Biochemist: The target is a SigE family RNA polymerase sigma factor, or possibly one domain of it: MREQPDYVAYVRERSPRLLRTAYLLCRDWALAEDLLQATLVKAWRAWRRIEADPDPYVYRILVNTHASWTRRRWRGERPTERPADGPDPADGIGAAEDKAVLWDALGRLPHRQRATVVLRFFEDLSEPQVAAALGCSVGTVKSQTSKALAKLRVDPSVLASASREGE

The starting minibinder is: MSLLESIEKFVEKDNKEKLEKIFKKIKKLKKDPDSDISIEEFFILGILAAISVNFIKDGDNEKAEKIAKIVLKKIDKLEK

The predicted pose of the binder on its target:
Amino acid sequence: MREQPDYVAYVRERSPRLLRTAYLLCRDWALAEDLLQATLVKAWRAWRRIEADPDPYVYRILVNTHASWTRRRWRGERPTERPADGPDPADGIGAAEDKAVLWDALGRLPHRQRATVVLRFFEDLSEPQVAAALGCSVGTVKSQTSKALAKLRVDPSVLASASREGE
Amino acid sequence: MSLLESIEKFVEKDNKEKLEKIFKKIKKLKKDPDSDISIEEFFILGILAAISVNFIKDGDNEKAEKIAKIVLKKIDKLEK
Repeated sequence: MREQPDYVAYVRERSPRLLRTAYLLCRDWALAEDLLQATLVKAWRAWRRIEADPDPYVYRILVNTHASWTRRRWRGERPTERPADGPDPADGIGAAEDKAVLWDALGRLPHRQRATVVLRFFEDLSEPQVAAALGCSVGTVKSQTSKALAKLRVDPSVLASASREGE
Repeated sequence: MSLLESIEKFVEKDNKEKLEKIFKKIKKLKKDPDSDISIEEFFILGILAAISVNFIKDGDNEKAEKIAKIVLKKIDKLEK
């Protein structure tokens, strides 16, 4: 009889990190919480088959689940509940502009490229680790990274954020 | 291969030292429990540093240095 490995311990330890990664993919905290929840349910169903480090498997589920949701939303668009998004007096001008830069830059990337840059530059995963998480070759990770950075380095929103300190 | 290992492959000595300082500072901010850095700011710092490396790979050391200085300036503000 095979026992459930340390699923509960894994969830407690990794959920905050996974939630932040999900947020950068979804660009919406409510969607990120839903994505994390769906990911953990799928991981639980496959948990007895995970005999080594769960992280690569869980990242793959996270990214694949998000990709599936992106395809569904294109076909059956509906209003998403939005938080109040006007300027908040508690928000500094710099913080609001950096958030807008993040949204614009991530929103213009294809899904695979967005996932690649989030895993490479927020999670600081190596190219082989990202390849394992995305289910592709290291060469594909390199090309997707290069294509993403080429788009980002000419993006007016990213350049404006970088140049604001030019005085 | 991590972003730092990628830097070693493609940078001149002067650029390598500057970029190593940047990535060490970013890692320090990530580990600082009292840091007020937002997820967005941390991600933007990483992206700008990666863009600087990308310019070096294309041989545009002037743009790479401009961006690296901006990243260092942003890090200095966050460390206050």

What is the site like?

Structural biologist: It is mostly helical, with hydrophobic side chains among charged ones, and faces chiefly the binder's third helix. All structures and binding effects here are computed, not measured.

Biochemist: Should the binder variant Met1Ser/Gly46Ile/Ile70Tyr be considered a downgrade?

Structural biologist: No, a predicted upgrade, and it becomes the template, the design we build on. Ile46, in the third helix, reaches target Phe121 where glycine had no steady contact, plausibly burying more hydrophobic surface. Ser1 hydrogen-bonds to target Asp124, and position 70 moves from target Ala162 to Leu159. The credit cannot be divided.

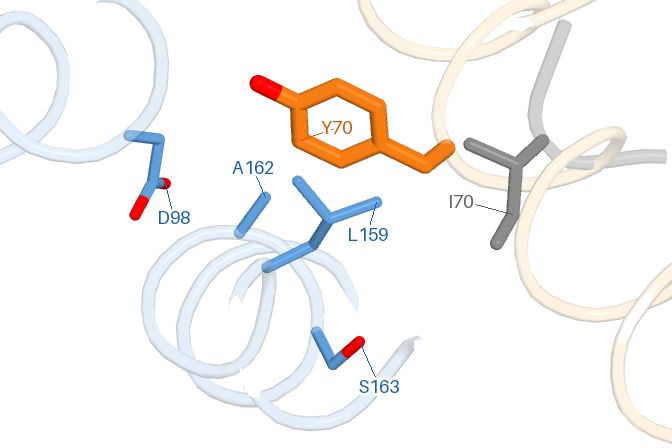
Ile70Tyr near target Leu159 and Ala162, with the old side chain gray, the new orange and target residues blue. In every panel, a dashed line is a polar contact in that particular model; the description keeps to bonds found in a majority of the models.

Biochemist: True or false: Leu3Met/Ile44Ala/Ile47Phe would cost some binding.

Structural biologist: True, binding is predicted to fall. Met3 keeps target Phe121, but the shorter Ala44 loses Trp103. Phe47 adds target Leu149 and Leu152, yet binder Phe43 leaves Val117, Val118 and Phe122, perhaps crowded by the new ring.

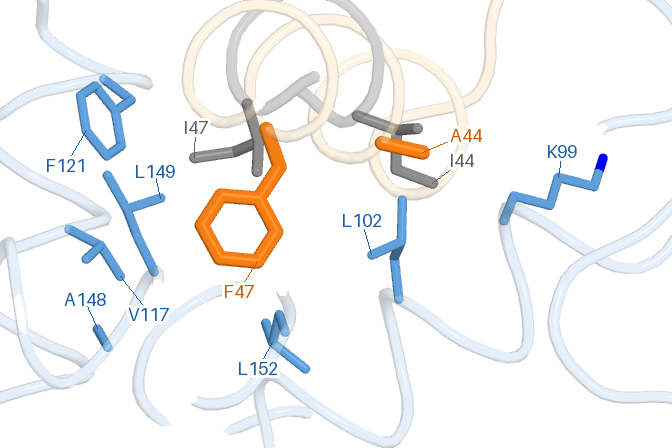
Ile47Phe and Ile44Ala near target Leu102, Phe121 and Leu152.

Biochemist: Would the binder do better or worse after Ile26Leu/Ile39Pro/Lys73Glu?

Structural biologist: Neither, it should be similar, so the template stays. Pro39 keeps target Arg20 and Trp29 but loses Leu24. Positions 26 and 73 have little target contact either way.

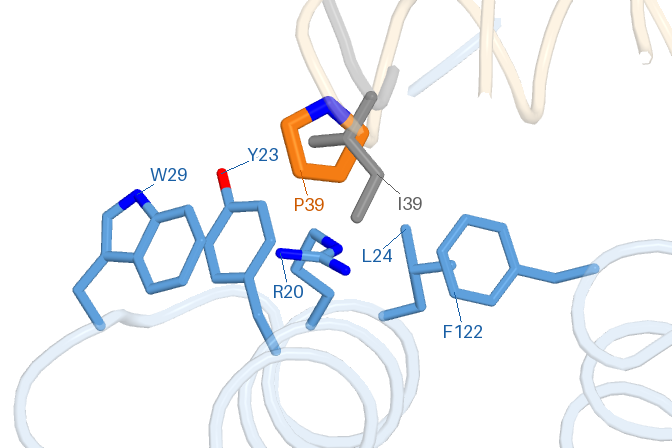
Ile39Pro near target Arg20, Leu24 and Trp29.

Biochemist: Is Ile44Met/Phe55Trp/Ile67Met an improvement over the template?

Structural biologist: No, it is predicted to be on par. Met44 trades target Lys99, Leu102 and Trp103 for Val101, Trp55 still lies against Arg153, and Met67 leaves Pro156. Binder Phe43 gains target Leu102 and Phe121, which may compensate.

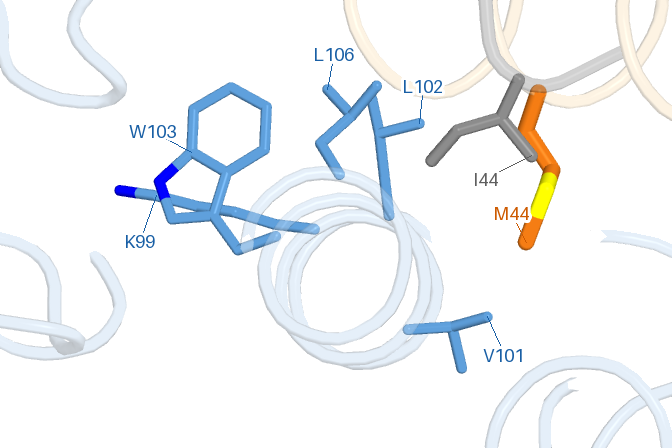
Ile44Met near target Val101, Leu102 and Trp103.

Biochemist: Is Ser2Thr/Asn61Phe predicted to bind the target better?

Structural biologist: No, roughly equally. Thr2 retains a hydroxyl and a hydrogen bond to target Asp124, though it drops serine's bonds to the target backbone. Position 61, in the fourth helix, makes no steady contact either way.

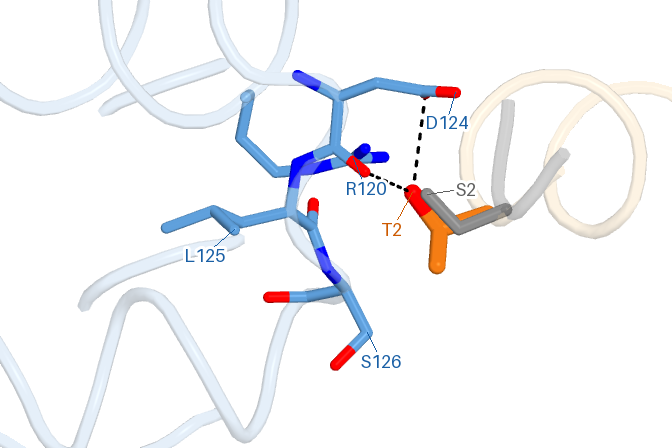
Ser2Thr near target Asp124, Leu125 and Ser126.

Biochemist: Would Ile39Val/Phe42Trp count as a downgrade?

Structural biologist: No, a predicted upgrade, and the new template. Val39 keeps target Arg20, Leu24 and Trp29 and adds Tyr23 and Phe122, so the smaller side chain may seat better. Trp42 offers a broader ring to target Phe122. Either edit could be responsible.

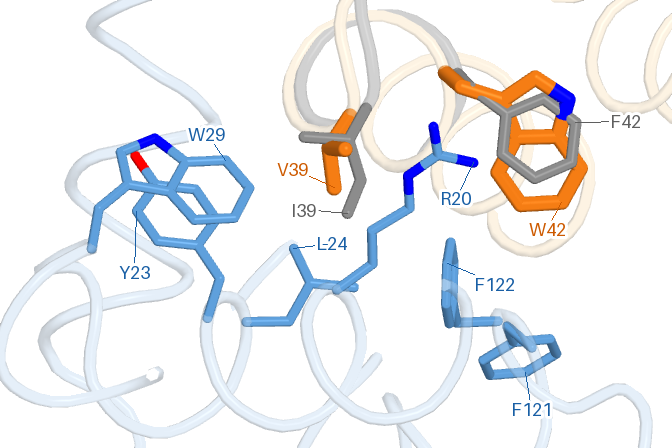
Ile39Val and Phe42Trp near target Tyr23, Trp29 and Phe122.

Biochemist: True or false: Lys27Arg/Lys66Val would weaken binding.

Structural biologist: False; predicted binding is retained, and so is the template. Arg27, in the second helix, preserves the positive charge and the salt bridge to target Asp124. Val66 rests on target Pro156 as lysine did.

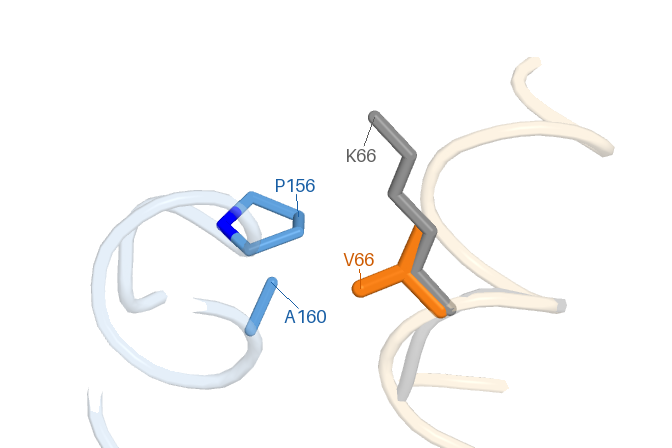
Lys66Val near target Pro156 and Ala160.

Biochemist: Better or worse after Ser2Thr/Phe43Val?

Structural biologist: Far worse, by prediction. Phe43 sat among target Leu24, Leu106, Val117, Val118, Phe121 and Phe122; valine reaches only Leu24 and Phe122. Thr2 also loses its contacts, but that edit was tolerated earlier, so an underfilled hydrophobic pocket is the likelier cause.

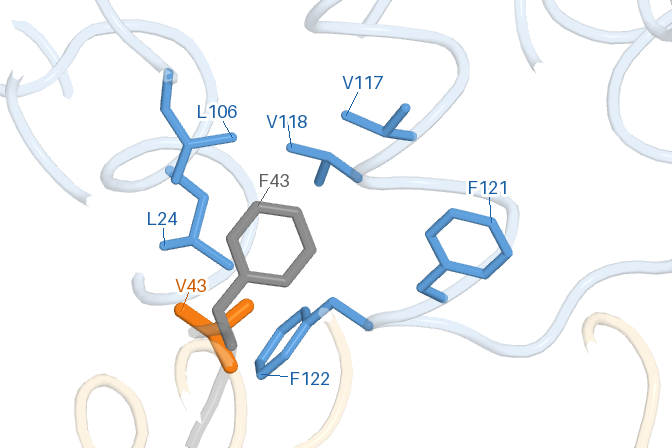
Phe43Val near target Leu106, Val117, Val118 and Phe122.

Biochemist: Does Glu40Gly/Lys73Met improve on the template?

Structural biologist: No, it's a predicted step backward. Glycine gives up Glu40's hydrogen bond to target Tyr23 and its packing against Trp103, and may loosen the helix. The binder shifts on the target. Position 73 remains peripheral, so I suspect Gly40.

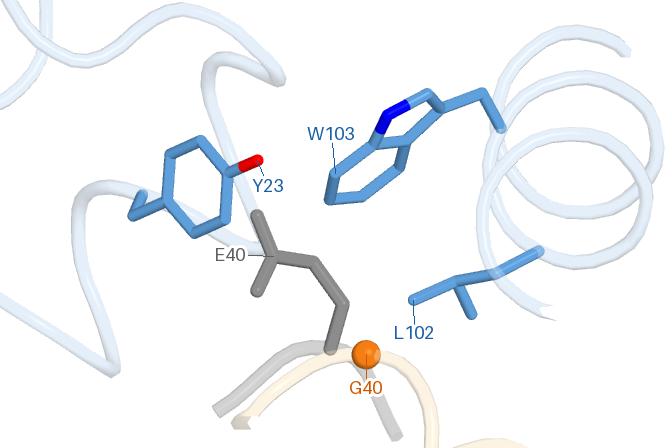
Glu40Gly near target Tyr23, Leu102 and Trp103.

Biochemist: Is Ser1Tyr/Leu3Glu/Glu40Phe expected to be an improvement?

Structural biologist: No, a large step backward. Tyr1 loses the bond to target Asp124, though Glu3 gains a salt bridge to Arg120. Phe40 cannot make glutamate's hydrogen bond to target Tyr23, and packs there and on Leu24 and Trp29. The binder shifts and its Val39 loses target Leu24, suggesting the ring intrudes on its neighbour.

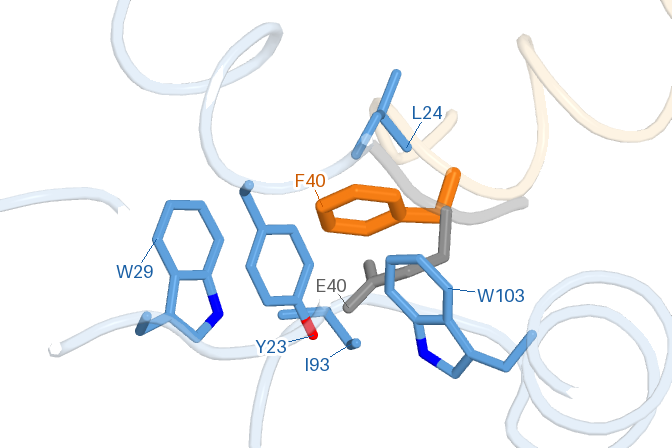
Glu40Phe near target Tyr23, Leu24 and Trp29.

Biochemist: Should Leu48Phe/Ala50Tyr/Ile51Val be considered a downgrade?

Structural biologist: Yes, a predicted downgrade. Phe48 swaps target Leu102 for Val158, and the shorter Val51 loses Leu152. Tyr50 finds only alanine's partners, target Phe121 and Leu149, so its bulk may be unwelcome. No edit can be singled out.

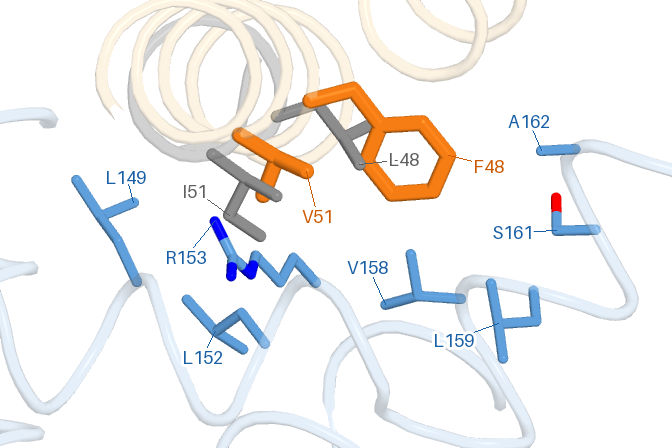
Ile51Val and Leu48Phe near target Leu152, Arg153 and Val158.

Biochemist: True or false: Phe55Gln/Tyr70Phe would cost binding.

Structural biologist: True, in the prediction. Gln55 still meets target Arg153, but without an aromatic face, and binder Asn54 loses its hydrogen bond to that arginine. Phe70 keeps target Leu159 and adds Ser163. Weaker support around Arg153 is one possible explanation.

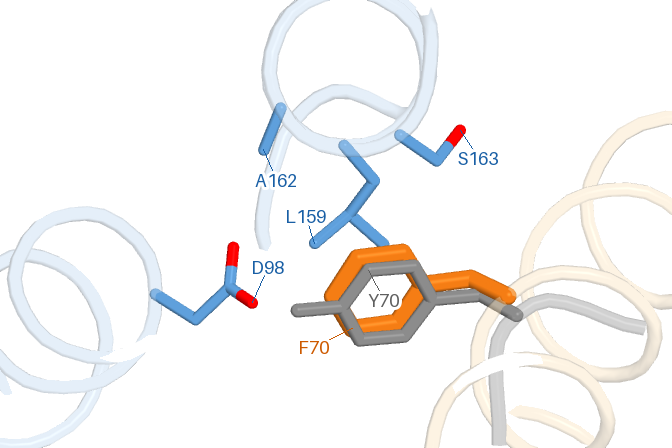
Tyr70Phe near target Asp98, Leu159 and Ser163.

Biochemist: Would binding be better or worse after Ser6Arg/Leu48Met/Lys66Gly?

Structural biologist: Better, as modelled, making this the template. Arg6, in the first helix, forms a salt bridge with target Glu127 despite the like charge of Arg120 nearby. Flexible Met48 keeps target Leu102 while reaching Val158. Gly66 loses target Pro156, and binder Lys63 moves onto Leu159 and Ala162. Any of these could contribute.

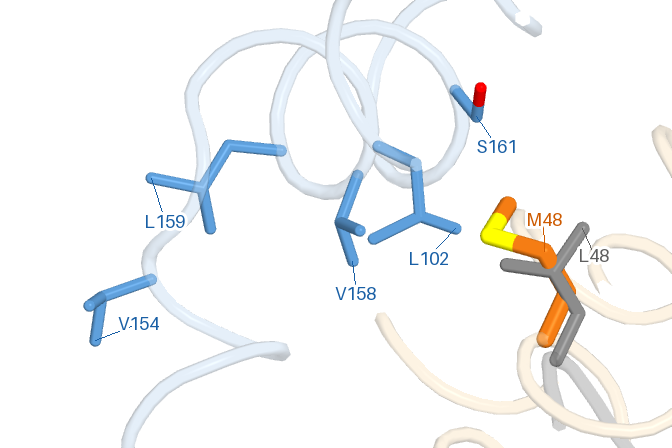
Leu48Met near target Leu102 and Val158.

Biochemist: Is Phe23Tyr/Lys27Met an improvement?

Structural biologist: No, it's computed to be on par, so we keep the template. Met27 loses the salt bridge to target Asp124, which the binder's new Tyr23 only grazes. Binder Ser2 gains a hydrogen bond to target Arg120, so the bridge may be dispensable or offset.

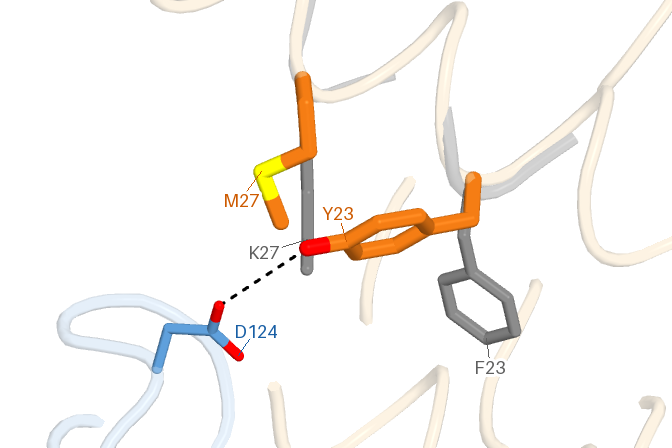
Lys27Met and Phe23Tyr near target Asp124.

Biochemist: Is Phe23Tyr/Pro33Ile/Glu40Gln predicted to bind better?

Structural biologist: No, it's a step backward. Binder positions 23 and 33 make no steady contact. Gln40 keeps target Trp103 but loses Tyr23, hinting that the carboxylate is the better hydrogen-bond acceptor here, though replacing the loop proline could also matter.

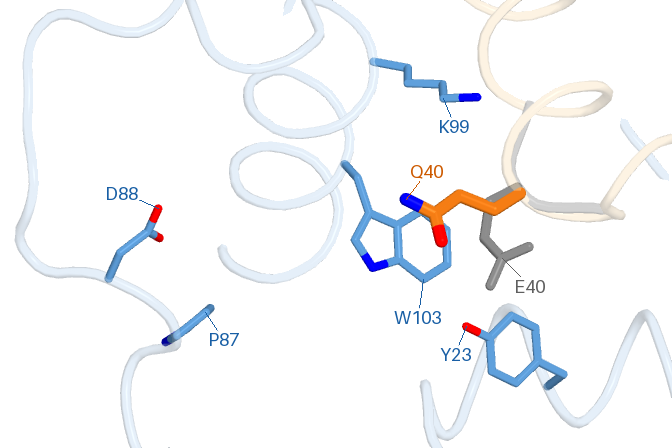
Glu40Gln near target Tyr23 and Trp103.

Biochemist: Would Glu40Phe/Asn54Asp/Phe55Tyr be a downgrade?

Structural biologist: Yes, a large predicted one, even though Asp54 forms a salt bridge with target Arg153 and Tyr55 bonds to its backbone. Phe40 packs widely, from target Tyr23 to Leu102, but lacks the hydrogen bond. Again the binder shifts, and its Val39 loses target Tyr23 and Leu24. More packing apparently cannot replace that polar anchor.

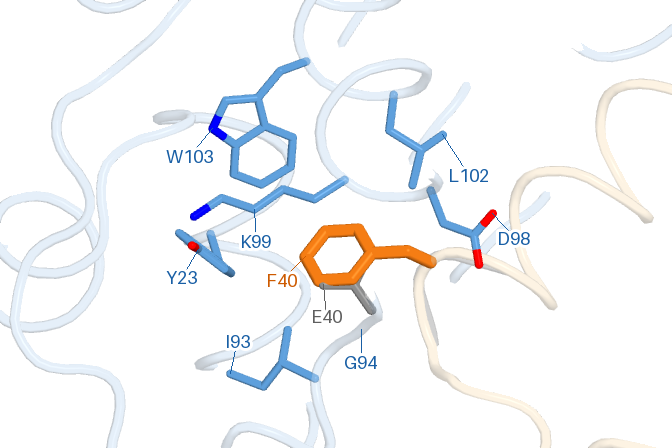
Glu40Phe near target Tyr23, Leu102 and Trp103, with the old binder laid onto the new pose.

Biochemist: True or false: Asp58Trp/Lys63Ile/Tyr70Val would lose binding.

Structural biologist: True, the predicted loss is large. Trp58 replaces a salt bridge to target Arg153 with packing alone. Ile63 largely withdraws from target Leu159 and Ala162, and Val70 lacks the hydrogen bond that Tyr70 makes to Asp98 in this template. The losses may add up.

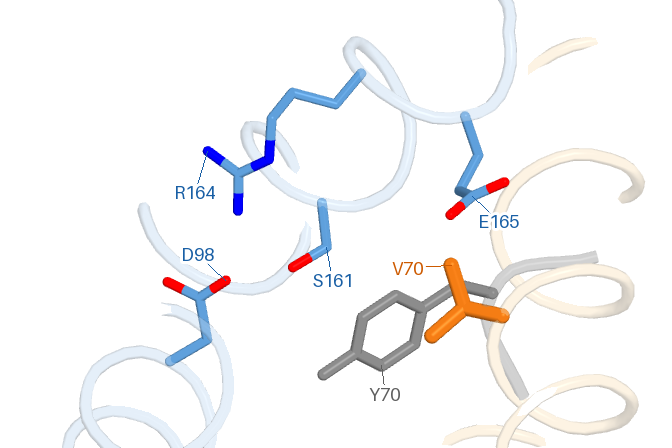
Tyr70Val near target Asp98 and Ser161.

Biochemist: Which design comes out best?

Structural biologist: The template carrying Met1Ser/Ser6Arg/Ile39Val/Phe42Trp/Gly46Ile/Leu48Met/Lys66Gly/Ile70Tyr, predicted to bind far better than the start: SSLLERIEKFVEKDNKEKLEKIFKKIKKLKKDPDSDISVEEWFILIIMAAISVNFIKDGDNEKAEGIAKYVLKKIDKLEK

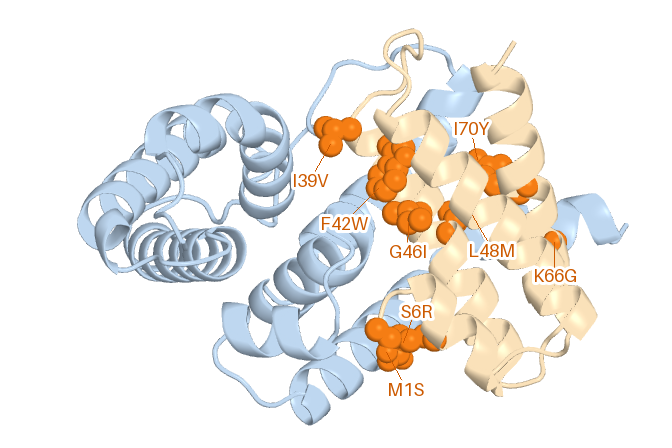
The final complex, target pale blue and binder pale orange, with side chains that differ from the start as orange spheres.

Biochemist: What does this target want from a binder?

Structural biologist: The predictions favor a hydrophobic third helix with polar anchors, though grouped edits leave individual roles inferred. Binder Phe43 fills the pocket around target Leu106, Val117 and Val118. Compact Val39 and broad Trp42 meet target Phe122, while Ile46, Ile47 and small Ala50 cover Phe121. Ile44, Met48 and Ile51 extend the aliphatic face toward target Leu102, Leu152 and Val158.

Keep the acidic Glu40 for target Tyr23, since every variant replacing it is predicted to bind worse. Around target Arg153, the predictions favor Asn54, an aromatic at 55 and Asp58. At the edges, binder Arg6 pairs with target Glu127, and Tyr70 with Asp98.

Avoid shrinking position 43, be wary of rings at 40, 47, 48 and 50, and do not assume that extra contacts make up for a lost hydrogen bond or salt bridge.